Designing a nanobody against the ribonuclease VapC

This site on the bacterial ribonuclease VapC poses a problem of mixed chemistry. Its helices present leucines, valines and a phenylalanine beside an aspartate and several arginines, so a binder has to cover a greasy surface while leaving the charged groups solvated or hydrogen bonded. All structures and binding changes described here were computed, not measured in the lab.

The target sequence was: MVFVDTSALYALLDRDDAHHQEAAQAFVDLLRRRVRLHTHAYVVVESFALVQRRLGMEAARVLAHDLLGVVRVAPVDEGLHQAALTATLASGRRDVSLVDWTSFLFMRDRKIEKAFAYDAHFWEQGFKPVQENHG

The starting nanobody was: QVQLQESGGGLVQAGGSLRLSCAASGSDFGPIAMGWYRQAPGKQREFVAISFKSLKLSAGSVKGRFTISRDNAKNTVYLQMNSLEPEDTAVYYCNVFQDGTNYWGQGTQVTVSA

This is the structural model for those sequences.
């Protein structure tokens, strides 16, 4: 199982993103291997807000129908929300968002070890990139 | 069982253009992804372009020069290669992804001379 972050979804949609080529290759490899892709509702909201603002509605349609069509989106229940909010405030780090903490707790709860992401905070939390060779 | 038929490779002078085609057959639902990889002598196979449903992705090395397009009625993917450079010389492979299975074409040689 692999967790999909906003940074990966955005990189796939924005041809000028510094990680676009890397993201494209990783995404194709994940599909080829039939890897189960998971995310949560806060990533979806964040991704739409960013994509609509920076890339427009055509890209938002691709996000909704094409990309999210192959990602299982879980709801953020009250327990996960409160735990993520507590972690955000306790950490005191302005650069690690509520969405990030929601992602880290979601991944730990579901025992997901790998993230499709271009946000170094995932590696700081001990998660692994999808493109790293672990053969 | 998906079968692939590639065409369009050949020899061209630098600055020229070629159009590659790959038709997929044997699928009841058009393939979820169709695209192109290439392999130059002594190098690893590298991603060139893919059409995943309506999402079109391409490698940075071909940005602005190569355009992928897809005819869903014919289950055919095209690679329009413009402003070709000697560095584009490689065997180009069609790739089709359907139901978790990758299908590869036999490859077509593209050679760009100075």
């Amino acid at each position: 199982m692999v967790f999909v972050d906003t940074s990966a979804l955005y990189a796939l949609l924005d041809r000028d993103d510094a990680h676009h080529q890397e993201a494209a290759q990783a995404f194709v490899d994940l599909l080829r291997r039939r890897v189960r892709l998971h995310t949560h509702a806060y990533v979806v909201v964040e991704s739409f807000a960013l994509v609509q603002r920076r890339l427009g509605m055509e890209a938002a349609r691709v996000l909704a129908h094409d990309l999210l069509g192959v990602v299982r989106v879980a709801p953020v229940d009250e327990g996960l929300h409160q735990a993520a909010l507590t972690a955000t405030l306790a950490s005191g780090r302005r650069d690690v968002s509520l969405v990030d903490w929601t992602s880290f707790l979601f991944m730990r709860d579901r025992k997901i070890e790998k993230a499709f992401a271009y946000d170094a905070h995932f590696w700081e939390q001990g998660f692994k990139p999808v493109q790293e060779n672990h053969g | 069982q998906v079968q692939l038929q590639e065409s369009g490779g050949g020899l061209v002078q630098a600055g020229g253009s070629l159009r590659l085609s790959c038709a997929a057959s044997g699928s009841d639902f058009g393939p979820i992804a169709m695209g192109w990889y290439r392999q130059a002598p002594g190098k690893q196979r590298e991603f060139v372009a893919i059409s995943f449903k309506s999402l079109k992705l391409s490698a940075g090395s071909v940005k602005g020069r190569f355009t992928i397009s897809r005819d869903n009625a014919k289950n055919t993917v095209y690679l329009q290669m413009n402003s070709l450079e000697p560095e584009d010389t490689a065997v180009y492979y069609c790739n089709v992804f359907q139901d978790g299975t990758n299908y590869w074409g036999q490859g077509t040689q593209v050679t760009v001379s100075a």

Numbering runs sequentially along each chain and follows no antibody scheme. In the starting model, the binder's CDR2 laid F52 against target F27, L31, D66 and V70, L55 against V62 and L67, and L57 against A24. From CDR3, F97 rested on target L31 and R32. A script chose the mutations, and each mutant was compared with the baseline, meaning the best design up to that point.

The first mutant, F52I with L57V, ranked lower than the start. It could not be docked with confidence, so its contacts were unknown. Both replacements were smaller and beta-branched, and may have fitted less well against target F27 and A24.

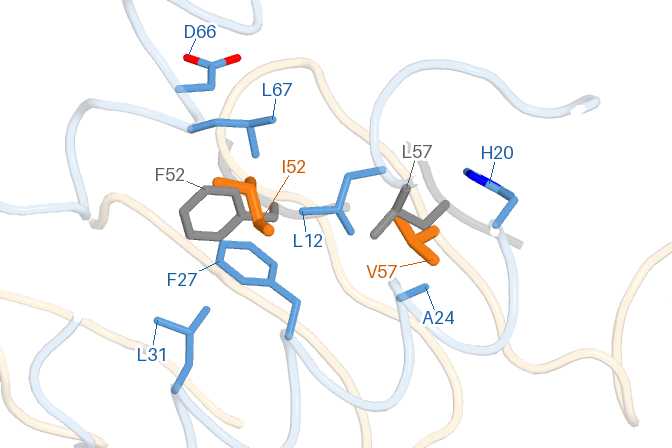
Binder F52I and L57V, with old side chains in gray and new ones in orange, near target residues in blue, including A24, F27, L31 and D66. These views use one predicted model apiece and draw its polar contacts as dashes; some don't hold up in repeat predictions, and the text doesn't count them.

Combining I50L, F52S and L57T was predicted to be strongly deleterious. Binder I50 had touched target V28, so all three mutations fell on the hydrophobic patch. No reliable pose emerged, plausibly because serine and threonine offered little nonpolar surface to bury.

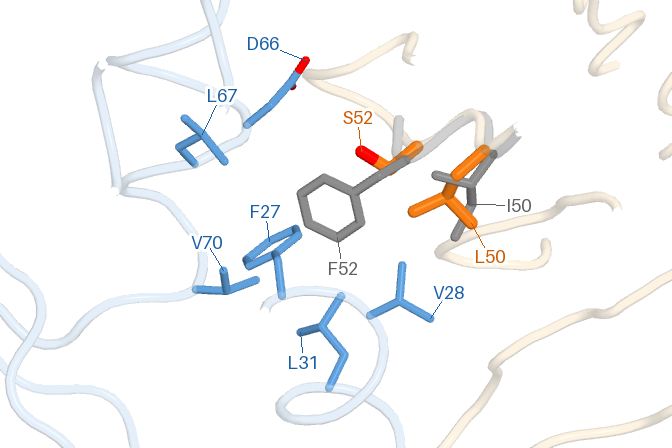
F52S and I50L laid onto the baseline pose, near target F27, V28, L31 and V70.

K53Q with N102Q ranked far higher and became the baseline. Binder K53 had simply leaned on target D66, whereas Q53 hydrogen bonded to it through the backbone, as L55 now did too. Q102 kept the contact with target R32 and added a hydrogen bond to its backbone, perhaps thanks to the extra methylene. Binder F47 gained target Q25, while I50 lost V28, F52 lost V70, and the S54 side chain let go of D66. Either mutation could have driven the gain.

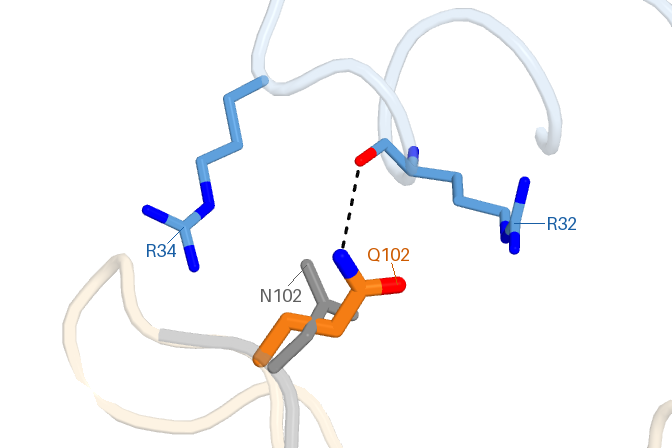
N102Q beside target R32 and R34, with the old binder laid onto the new pose.

F52H and L57P together were predicted to be very harmful. The original residues had covered target F27, L31, L12 and A24, and the mutant had no trustworthy placement. Histidine's polarity or proline's restricted backbone could have been responsible.

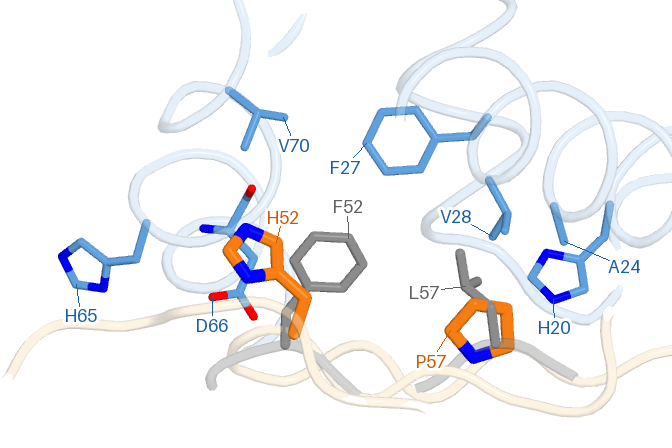
F52H and L57P superimposed on the baseline pose, near target A24, F27 and D66.

The mutant carrying L55Q and F97L ranked far lower. Binder L55 had nestled against target V62, D66 and L67, and F97 against L31 and R32. The new pose was uncertain, but burying an amide in leucine's place would probably be costly.

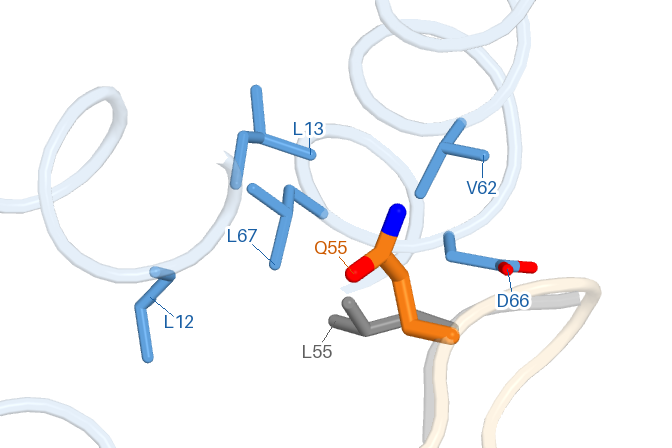
L55Q laid onto the baseline pose, among target V62, D66 and L67.

Pairing L57S with F97G was predicted to be highly deleterious. It stripped away the side chains that had met target L12 and A24 from CDR2 and L31 and R32 from CDR3, which may explain why no convincing complex was found.

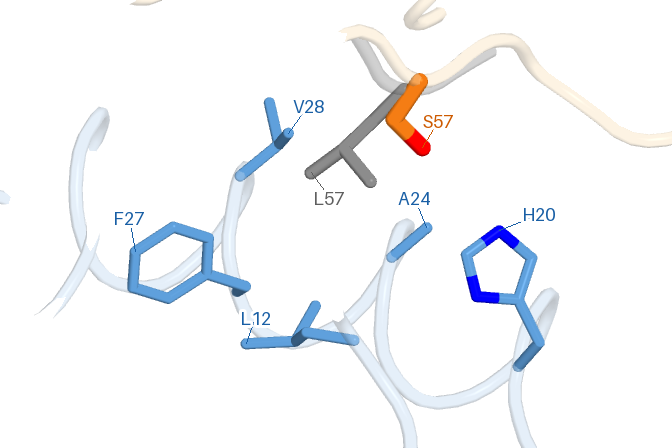
L57S overlaid on the baseline pose, near target L12, A24 and F27.

With I32L, Q53R and G100S, the design ranked far below the baseline. Binder I32 and G100 had only grazed target V70 and R34, while the Q53 backbone bonded to D66. An arginine near that aspartate might have seemed attractive, but the mutant had no dependable pose, and the contacts did not explain the loss.

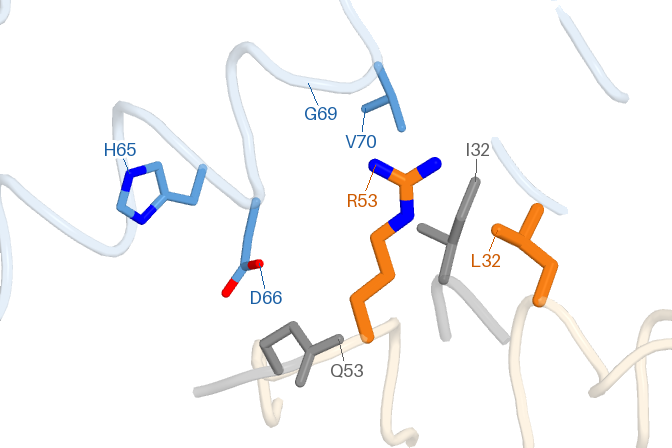
Q53R and I32L near target H65, D66, G69 and V70.

I32P, F52P and L57E were predicted to be very harmful in combination. The nanobody shifted: P32 met target D66, G69 and V70, P52 kept L31 but traded F27 and D66 for V28, and E57 sat on A24. The backbone bond from binder Q53 to D66 disappeared. The prolines may have reshaped the loops, and a carboxylate was probably a poor partner for alanine.

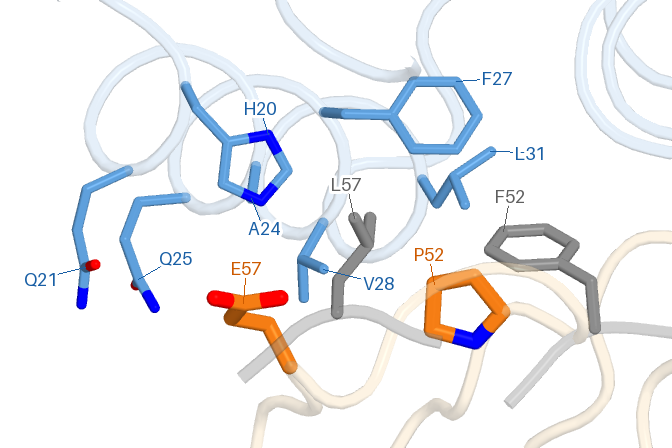
L57E and F52P with target A24, F27, V28 and L31.

Next came F52H, F97Y and G100E, which ranked much lower. Both phenylalanines had touched target L31, and both replacements were more polar, a possible liability there. With the docking unresolved, nothing showed that binder E100 could pair with nearby target R34.

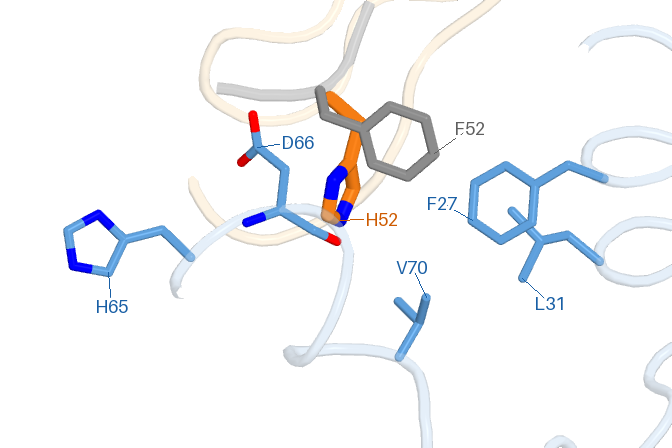
F52H placed on the baseline pose, beside target F27, L31 and D66.

S54L with G100N was predicted to be beneficial, and both were carried forward. Binder L54 preserved serine's backbone bond to target D66 and added packing against R61, V62 and H65. N100 turned a glancing contact with target R34 into a backbone hydrogen bond. The gain likely came from extending the interface while keeping its existing anchor.

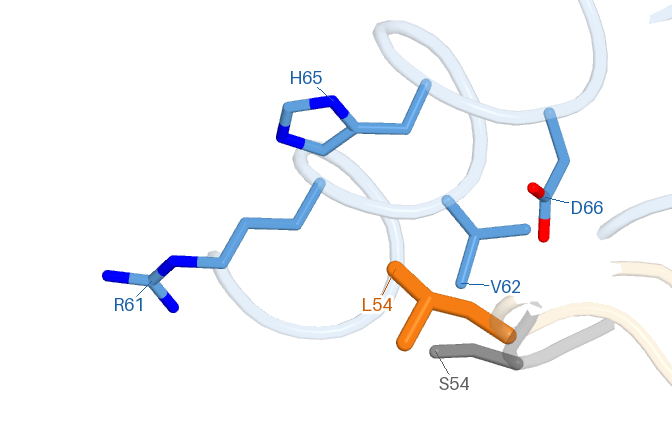
S54L with target R61, V62, H65 and D66.

The mutant with Q53H, S58T and Q102E ranked far lower. H53 kept the backbone bond to target D66, and T58, like serine, only brushed Q21. E102 formed a salt bridge with target R32 but gave up glutamine's packing and its bond to the R32 backbone. An exposed ion pair may have been poor compensation, though the other mutations could have contributed.

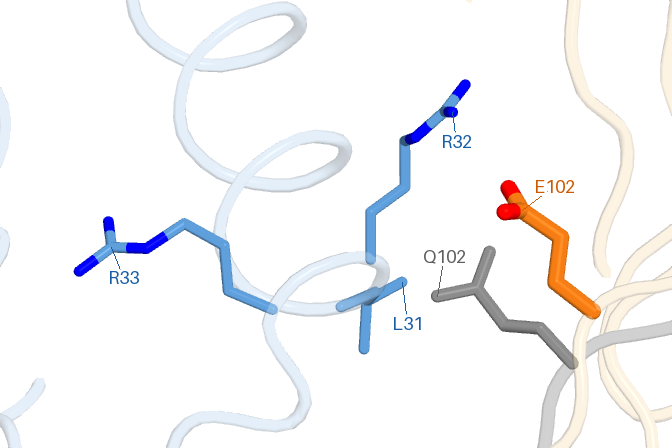
Q102E beside target L31, R32 and R33.

L57F, F97I and T101S were predicted to be strongly deleterious. Binder L57 had fitted against target L12 and A24, F97 had touched L31, and T101 had no stable partner. The mutant could not be placed reliably; one possibility is that phenylalanine was too bulky at position 57.

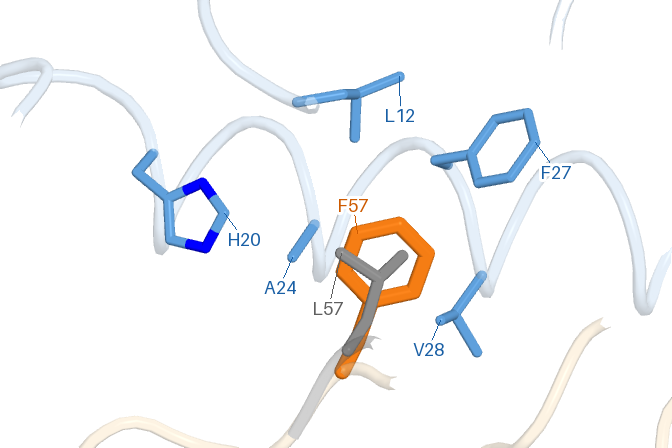
L57F near target L12, H20, A24 and F27.

F29S with F52L ranked higher and became the new baseline. Binder position 29 made no persistent contact before or after. L52 held on to target F27 and D66 and released L31, while binder I50 regained V28 and L57 reached F27. Leucine may have let its neighbors settle closer while keeping the patch nonpolar.

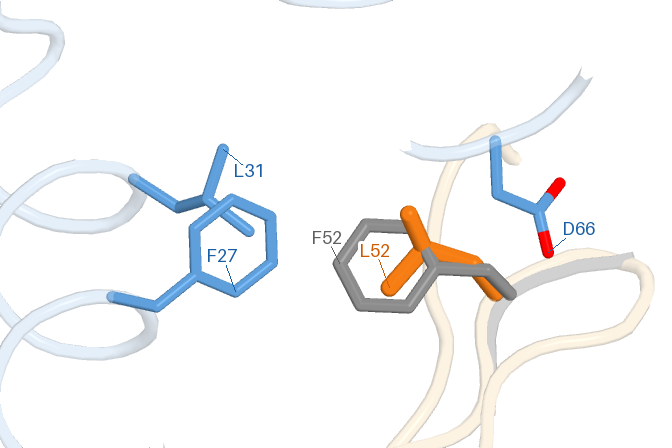
F52L with target F27, L31 and D66.

Introducing L52H and S58K was predicted to be very harmful. Binder S58 had hardly touched target Q21, whereas L52 had lain against F27 and D66. No credible pose remained, as with the earlier H52 mutants, suggesting that a polar ring suited this spot poorly.

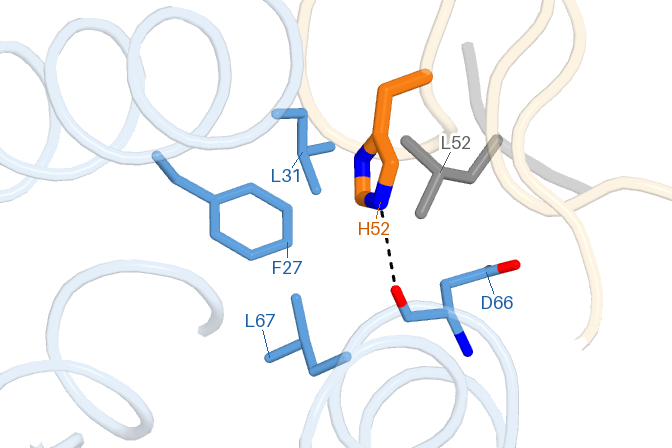
L52H among target F27, L31, D66 and L67.

G30I, I32L and Q98V were predicted to be helpful and joined the baseline. Binder L32 now packed against target V70, which isoleucine had only skimmed. Positions 30 and 98 had no lasting target contact in either form, so any effect of theirs was presumably indirect. I32L had also appeared in a much poorer mutant, where its companions or the different background may have mattered more.

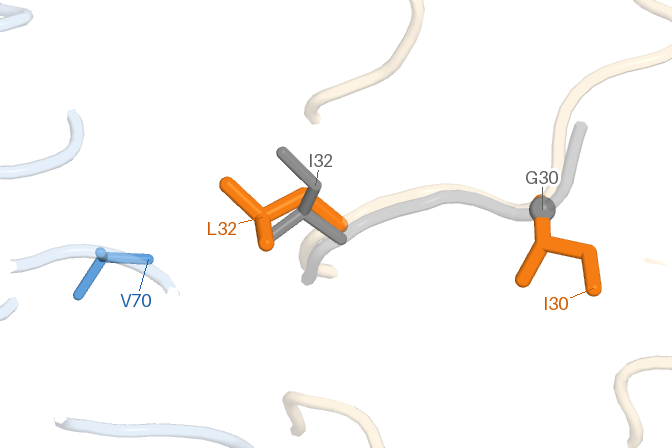
I32L and G30I, shown with target V70.

L55F with S58N ranked far lower. Binder S58 had been peripheral, but L55 had combined packing on target V62 and L67 with a backbone bond to D66. A larger ring may have disrupted that arrangement, although the pose was too uncertain to tell.

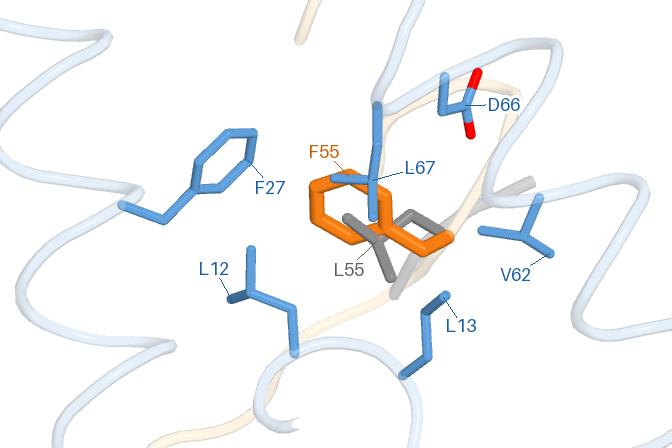
L55F laid onto the baseline pose, near target V62, D66 and L67.

L32F, L57S and F97Y together were predicted to be highly deleterious. The binder moved, with F32 on target F27, V28 and L31 instead of V70. S57 left L12, A24 and F27 and merely grazed R15. Y97 met target V28 and R32, whereas F97 had by then only brushed R34. The new aromatic contacts apparently could not offset the losses, which included binder F47 on V28, L54 on H65 and L55 on D66.

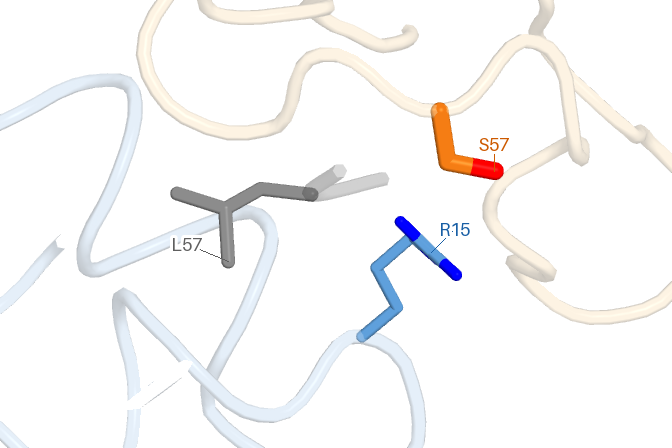
L57S near target R15, with the old binder laid onto the new pose.

The best design overall carried F29S, G30I, I32L, F52L, K53Q, S54L, Q98V, G100N and N102Q. It ranked far above the start, with a confidently predicted interface.

Its sequence was: QVQLQESGGGLVQAGGSLRLSCAASGSDSIPLAMGWYRQAPGKQREFVAISLQLLKLSAGSVKGRFTISRDNAKNTVYLQMNSLEPEDTAVYYCNVFVDNTQYWGQGTQVTVSA

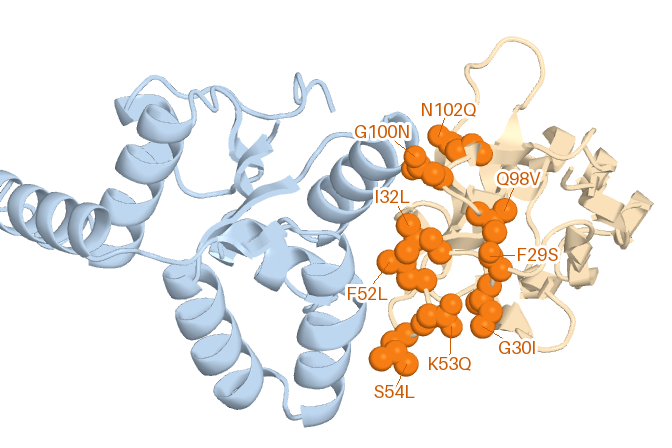
The final complex, with the target in pale blue, the binder in pale orange and side chains that differ from the start as orange spheres.

Taken together, the predictions favored a leucine-rich CDR2: binder L52 on target F27, L54 on R61, V62 and H65, L55 on V62 and L67, and L57 on L12, A24 and F27. The backbone of binder residues 53 to 55 satisfied target D66. Around this core, the favored binder had hydrophobic F47 and I50 on target V28, L32 on V70, and neutral amide residues at 100 and 102, hydrogen bonded to R34 and R32, with framework Y37 and W104 also against R32.

The predictions disfavored polar residues or proline at binder position 52, every tested replacement of L55, L57 or F97, and the added charges tried, even those near an opposite charge on the target. Because mutations always came in groups, these preferences remain inferences, but they point to nonpolar side chains of matching shape on the helices and neutral hydrogen bonding partners for the charged residues beside them.